The binder covers a largely nonpolar helical face of its target, a response regulator transcription factor from Streptomyces, along with neighboring loops that carry charged side chains. All structures and binding effects described here come from computation, and none has been measured.

Target sequence: MEEMPRDHRPAVSVRILLAGDGGATGGALALLLGLEPGFAVVAQVDRSAEVVAAAQERRPDIALLDAVLPDGDGLEATARLLAEVPECRVLLLTGSGHPGLADRALAAGAVGLLVKDGPHDELVQAVHRCLTGETVIDPALLPPADPTAPPGR

Starting sequence of the 93-residue binder: MIRLRRILRKALILKRKIRYRLSAYERRGRKGEPGYREIRLFSKALEKVYSMLRKGEKNADKLIEALEMIKENFPDLKDDVEDLIEDVKEYVE

Computed backbone of the complex, before any changes:
């Protein structure tokens, strides 16, 4: 019917919901993600109360949610999102690590947890890895290594 | 007629100006402030634009969108960014 739109580049292959910073900061992150080939930010909210409705409407492949939102807990929003849109993956972003945060993120159903201020390339790679089924936890947020494990034998 | 080298030089100058502001936050231990994260994200976006231009990216819409947002958020750099936008539009035609 129509020829391929625009330069034969791949169609958008990753539809992203952002839930986090509002204003210019949130705009900058959405812009930066949209500059990645194949990424599209299809919804952006800054309140946990809006997450589920946005995901139901836009059906993103992955949601990037701040662990702390102005009106509530991003881990709680993760659980609610997955109850209603179970096909969506959730990657949580945190400003700082806390003991036990990674365990709580996984218990809520998230497939990853990264520090917000980390390298952008690592965020992009984490999105792809989460979409292939991998669980991605920023090493800075992992529990200490098990001291009973065999040494690097 | 617009040469990529001129565009990259202008983009590099803008990147350095924004990086200078970011460095001021870092030297004074202010990395926890919301302004720091905002400037850092825009600095990264400009780095991405620079990389895309260097690699020969011709998707004018995304490049222009990014530069317009940077212009809006750095009003003291408005003329510099608008000048770059005009060059990019001409280059990708």
């Amino acid at each position: 019917m129509e020829e391929m739109p625009r330069d034969h580049r791949p169609a958008v292959s990753v539809r992203i919901l952002l839930a986090g910073d509002g204003g210019a900061t949130g705009g900058a992150l959405a812009l930066l993600l949209g500059l990645e080939p194949g990424f599209a930010v299809v919804a952006q909210v800054d309140r946990s109360a809006e997450v589920v409705a946005a995901a139901q409407e836009r059906r993103p492949d992955i949601a990037l949610l701040d662990a702390v939102l102005p009106d509530g807990d991003g881990l709680e929003a993760t659980a609610r999102l997955l109850a209603e849109v179970p096909e969506c993956r959730v990657l949580l972003l945190t400003g700082s690590g806390h003991p036990g945060l990674a365990d709580r993120a996984l218990a809520a159903g998230a497939v990853g947890l990264l520090v917000k201020d980390g390298p952008h390339d690592e965020l992009v790679q984490a999105v792809h890895r989460c979409l292939t089924g991998e669980t991605v936890i920023d090493p800075a947020l992992l529990p200490p290594a098990d001291p009973t494990a065999p040494p690097g034998r | 007629m617009i040469r990529l080298r001129r565009i990259l030089r202008k983009a590099l100058i803008l990147k350095r100006k924004i990086r200078y502001r970011l460095s001021a936050y870092e030297r004074r231990g202010r990395k926890g402030e919301p302004g720091y994260r905002e400037i850092r994200l825009f600095s990264k976006a400009l780095e991405k634009v620079y990389s895309m231009l260097r690699k020969g990216e011709k998707n004018a819409d995304k490049l222009i969108e990014a530069l317009e947002m940077i212009k809006e958020n750095f009003p003291d750099l408005k003329d510099d960014v608008e000048d770059l936008i005009e060059d990019v539009k001409e280059y990708v035609e």

The binder's second and third helices lie against target Ala24 to Leu35, with target Asp21, Lys116 and Asp117 at one end of the patch and Glu36 at the other. Each step mutates the working design, meaning the best so far, and is compared with it.

In step 1, Arg37→Lys with Leu41→Tyr, both in the binder's second helix, is predicted to strongly disfavor binding. Lys37 keeps the salt bridges to target Asp21 and Asp117 but stops packing against Lys116. Tyr41 retains the leucine's contacts with target Thr25, Ala28 and Leu29 and adds a hydrogen bond to Asp117. These modest changes do not explain so large a decline, and the pair is discarded.

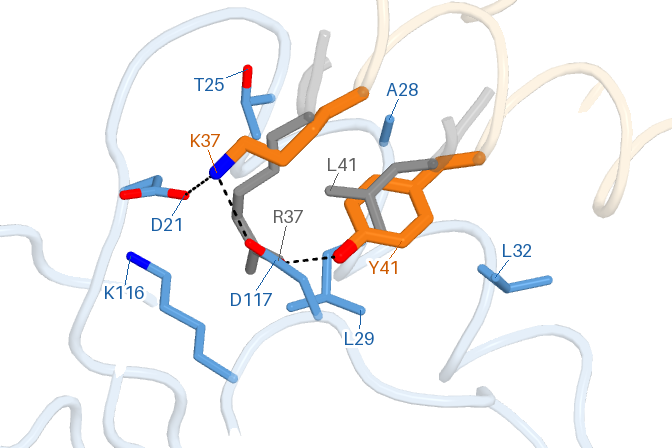
Arg37→Lys and Leu41→Tyr near target Asp21, Thr25, Ala28, Leu29 and Asp117, with old side chains gray, new ones orange and target residues blue. Only one of the repeated predictions is pictured each time, with dashes for its possible hydrogen bonds; the text goes by what most predictions agree on, which may be fewer bonds.

Carrying Arg37→Lys and Phe42→Lys in step 2, the modelled complex appears far less stable than the working design. No reliable binding arrangement emerges, so the new contacts are unknown. Binder Phe42 normally rests on target Ala28, where a charge may be unwelcome, but the two effects cannot be separated. Neither mutation is kept.

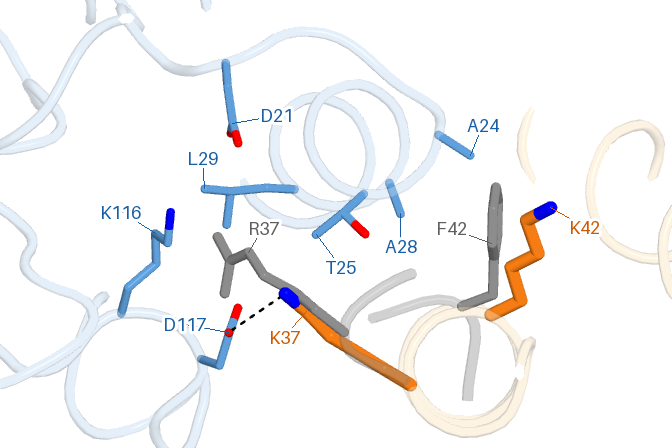
Arg37→Lys and Phe42→Lys near target Asp21, Thr25, Ala28 and Asp117.

With Glu38→Asp in step 3, predicted affinity falls sharply. In the second helix, Glu38 lies against target Ala24 and Thr25. The shorter aspartate trades this packing for a hydrogen bond to Thr25, and binder Arg37 loses touch with that threonine. Aspartate's shorter reach and weaker helix preference may both contribute, and glutamate stays.

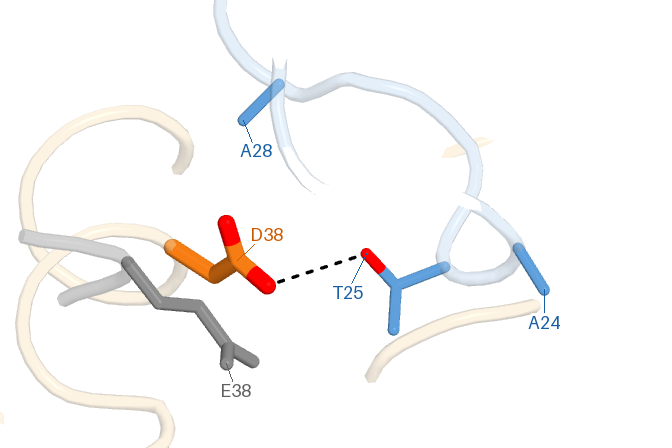
Glu38→Asp beside target Ala24, Thr25 and Ala28.

In step 4, Ala45→Ile boosts computed binding. The alanine, in the second helix, only grazes target Leu31, Leu32 and Leu35, whereas isoleucine packs against Ala28, Leu31 and Leu32. It probably fills an underused nonpolar space. Binder Ala66 loses contact with target Leu35, and binder Glu38 with Ala24 and Thr25, so lost packing alone is unlikely to explain step 3. Ile45 enters the working design.

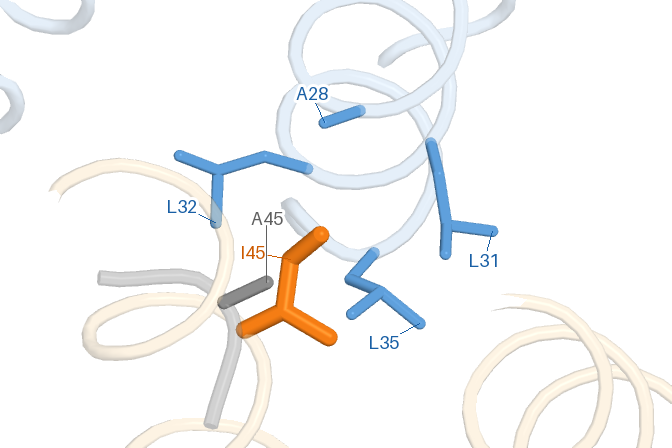
Ala45→Ile among target Ala28, Leu31, Leu32 and Leu35.

With Met69→His in place in step 5, the target is predicted to be engaged less well. From the third helix, Met69 spans target Gly27, Ala28 and Leu31, while histidine reaches only Leu31. Binder Arg37 and Arg40 also lose hydrogen bonds to the target backbone. A compact polar ring seems a poor cover for this nonpolar surface, and methionine is retained.

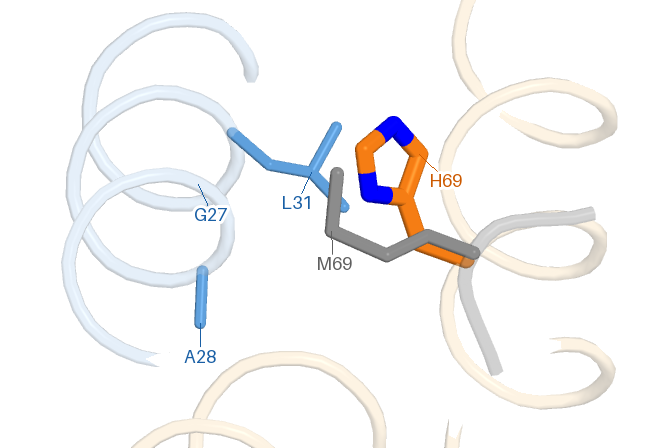
Met69→His facing target Gly27, Ala28 and Leu31.

For Met52→Asn in step 6, the affinity forecast is a decline from the working design. Met52, late in the second helix, packs on target Leu35, which the short, polar asparagine scarcely reaches. Binder Ile45 also loses target Leu31, and binder Arg37 and Lys62 lose hydrogen bonds to the target backbone. Nonpolar cover for Leu35 appears to matter, and the mutation is dropped.

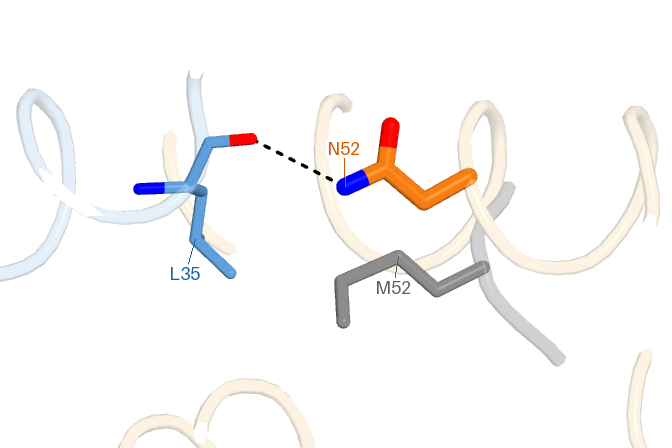
Met52→Asn beside target Leu35.

In step 7, Lys44→Asp in the second helix with Leu63→Ile in the third is predicted to favor binding. Lys44 contacts target Leu32 and His120, and aspartate keeps only Leu32. Binder residue 63 has no lasting target contact in either form, while binder Leu41 gains packing on target Thr25. The contacts offer no clear cause, and neither mutation can be credited alone. Both join Ile45 in the working design.

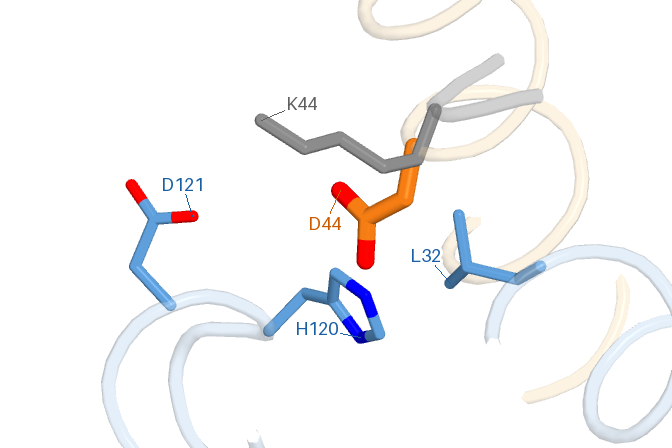
Lys44→Asp near target Leu32, His120 and Asp121.

Carrying Lys58→Arg and Met69→Phe in step 8, the modelled complex appears about as stable as the working design. Binder residue 58, in a loop, makes no persistent target contact before or after. Phe69 keeps target Gly27, Ala28 and Leu31 and extends to Ala24. Set beside the histidine result, this suggests that the site accepts a ring if it is nonpolar. The pair is not adopted.

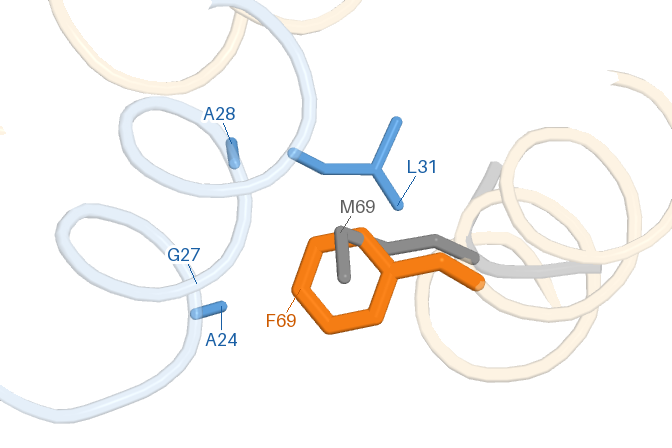
Met69→Phe over target Ala24, Gly27, Ala28 and Leu31.

With Val49→Asn in step 9, affinity is expected to decrease greatly. Both side chains merely brush target Leu35 from the second helix, so the contacts do not account for the result. Valine may support the binder's own helix packing, which a polar amide could disturb. Val49 remains.

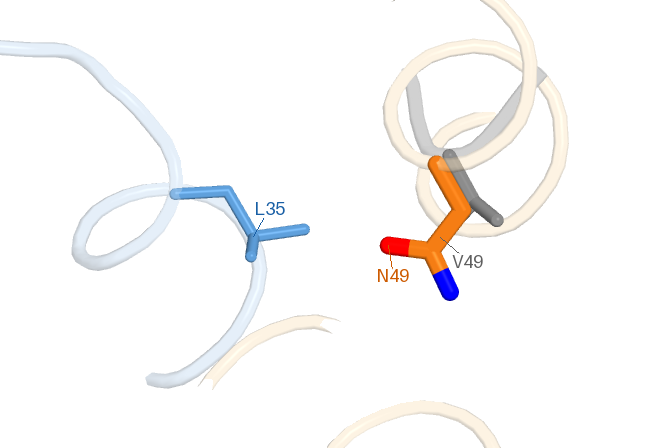
Val49→Asn near target Leu35.

In step 10, Ala66→Val reduces computed binding. In the third helix, Ala66 touches target Leu31, and valine adds Leu35. However, binder Ile45 loses Leu31, and binder Lys62 loses its hydrogen bond to the backbone of target Gly34. The branched side chain probably crowds its neighbors, and alanine is kept.

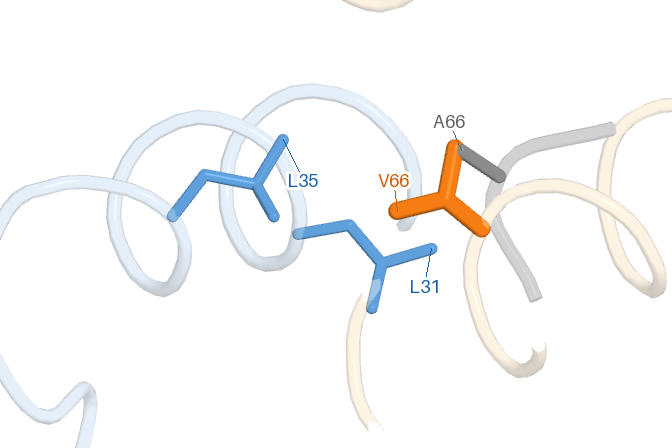
Ala66→Val against target Leu31 and Leu35.

With Arg5→Asn and Val92→Ala in place in step 11, the target is predicted to be engaged about as well as before. The positions lie in the binder's first and fourth helices, and neither holds a target contact before or after mutation, consistent with the neutral result. The working design is unchanged.

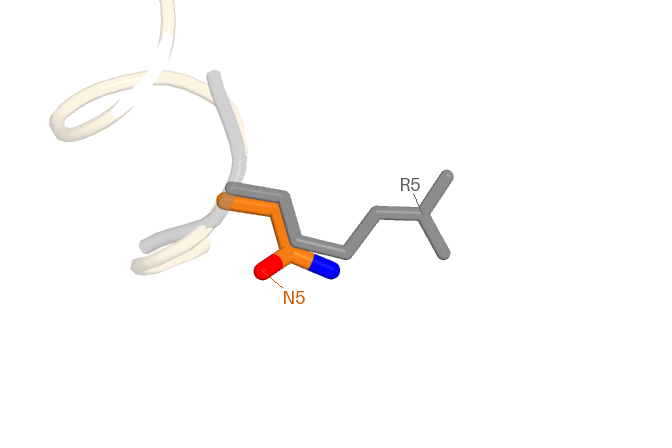
Arg5→Asn, with no target residue close enough to be drawn.

For Asp61→Glu in step 12, the affinity forecast shows no real departure from the working design. This third-helix mutation preserves the negative charge, and neither side chain makes sustained contact with the target. It is not carried forward.

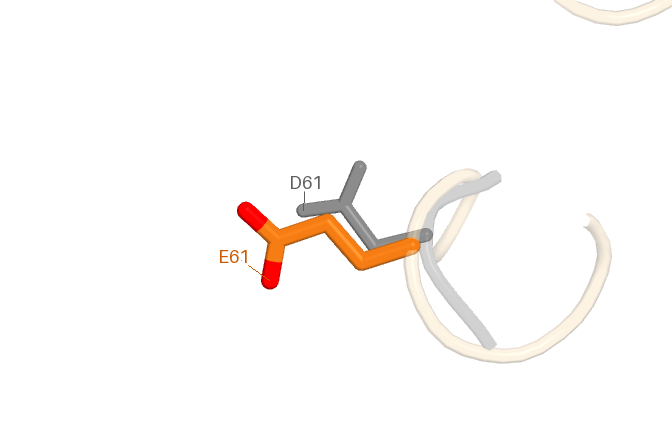
Asp61→Glu, with no target residue near enough to appear.

In step 13, Lys62→Leu in the third helix has a roughly neutral influence on predicted binding. Leucine keeps the packing on target Leu35 but cannot form the lysine's hydrogen bond to the Gly34 backbone. That bond therefore seems dispensable, at least when a nonpolar side chain covers Leu35. Lys62 stays.

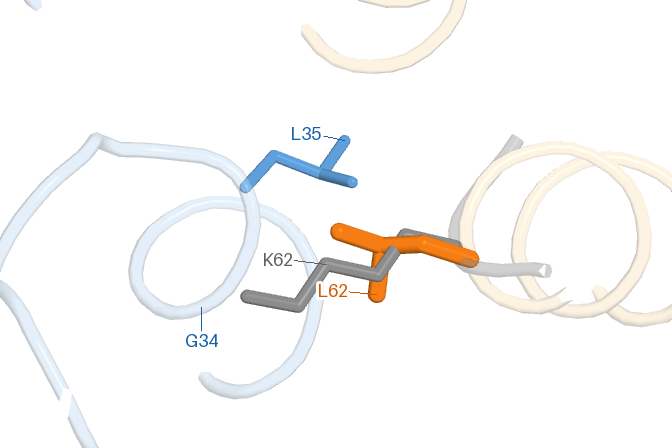
Lys62→Leu beside target Gly34 and Leu35.

Carrying Arg37→Lys alone in step 14, the modelled complex appears less stable than the working design. Binder Arg37 forms a salt bridge with target Asp21, packs on Thr25 and Lys116, and hydrogen bonds to the Lys116 backbone. Lysine gives these up to pair with target Asp117, while remaining near the positive charge of Lys116. Arginine's broad guanidinium group probably serves several partners better than a single amine can, so arginine is retained. This mutation may also explain part of the declines in steps 1 and 2.

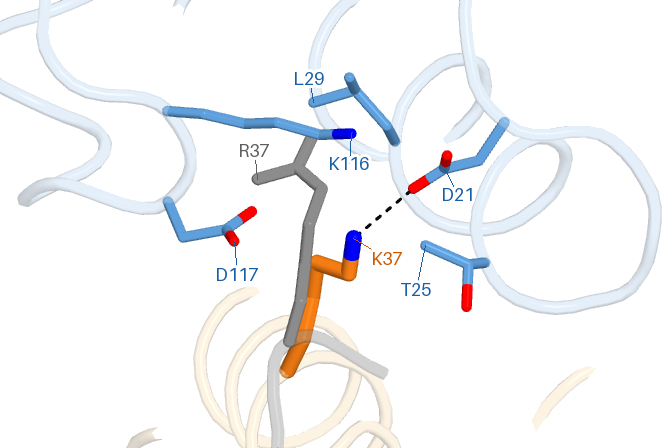
Arg37→Lys among target Asp21, Thr25, Lys116 and Asp117.

With Ala66→Ile in step 15, predicted affinity drops steeply. Like valine, isoleucine touches both Leu31 and Leu35 of the target, and the hydrogen bond from binder Lys62 to target Gly34 disappears. Binder Glu65 also loses target Leu31, and binder Met69 loses Gly27. The penalty grows with side-chain size, suggesting that bulk here pushes the third helix out of position. The mutation is rejected.

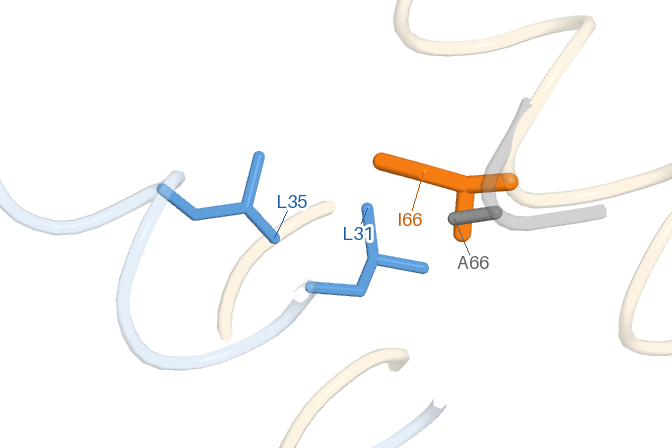
Ala66→Ile against target Leu31 and Leu35.

The best design overall is the one from step 7, carrying Lys44→Asp, Ala45→Ile and Leu63→Ile. It is predicted to bind far better than the starting design, with a confidently modelled interface.

Final sequence: MIRLRRILRKALILKRKIRYRLSAYERRGRKGEPGYREIRLFSDILEKVYSMLRKGEKNADKIIEALEMIKENFPDLKDDVEDLIEDVKEYVE

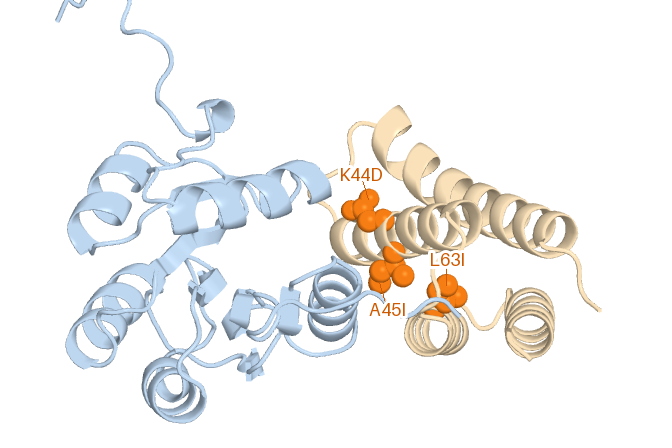
The final complex, with the target pale blue, the binder pale orange and side chains that differ from the start as orange spheres.

The predictions favor a binder that covers target Ala28, Leu31, Leu32 and Leu35 with well-fitted nonpolar side chains. On the binder, this means isoleucine at 45, methionine at 52, methionine or possibly phenylalanine at 69, and a small alanine at 66. Leu41 and Phe42 complete this surface, although neither is varied alone. At the charged end, arginine at 37 is preferred for reaching target Asp21 and the Lys116 backbone, while at the other end binder Lys48, which is untested, pairs with target Glu36. Asp44 and Ile63 are favored as a pair, and position 62 accepts lysine or leucine.

The computed results argue against lysine at binder position 37, aspartate at 38, asparagine at 49 or 52, histidine at 69, and branched bulk at 66. Added nonpolar volume appears to help where it fills a gap, as at 45, and to hurt where the helices already sit close to the target.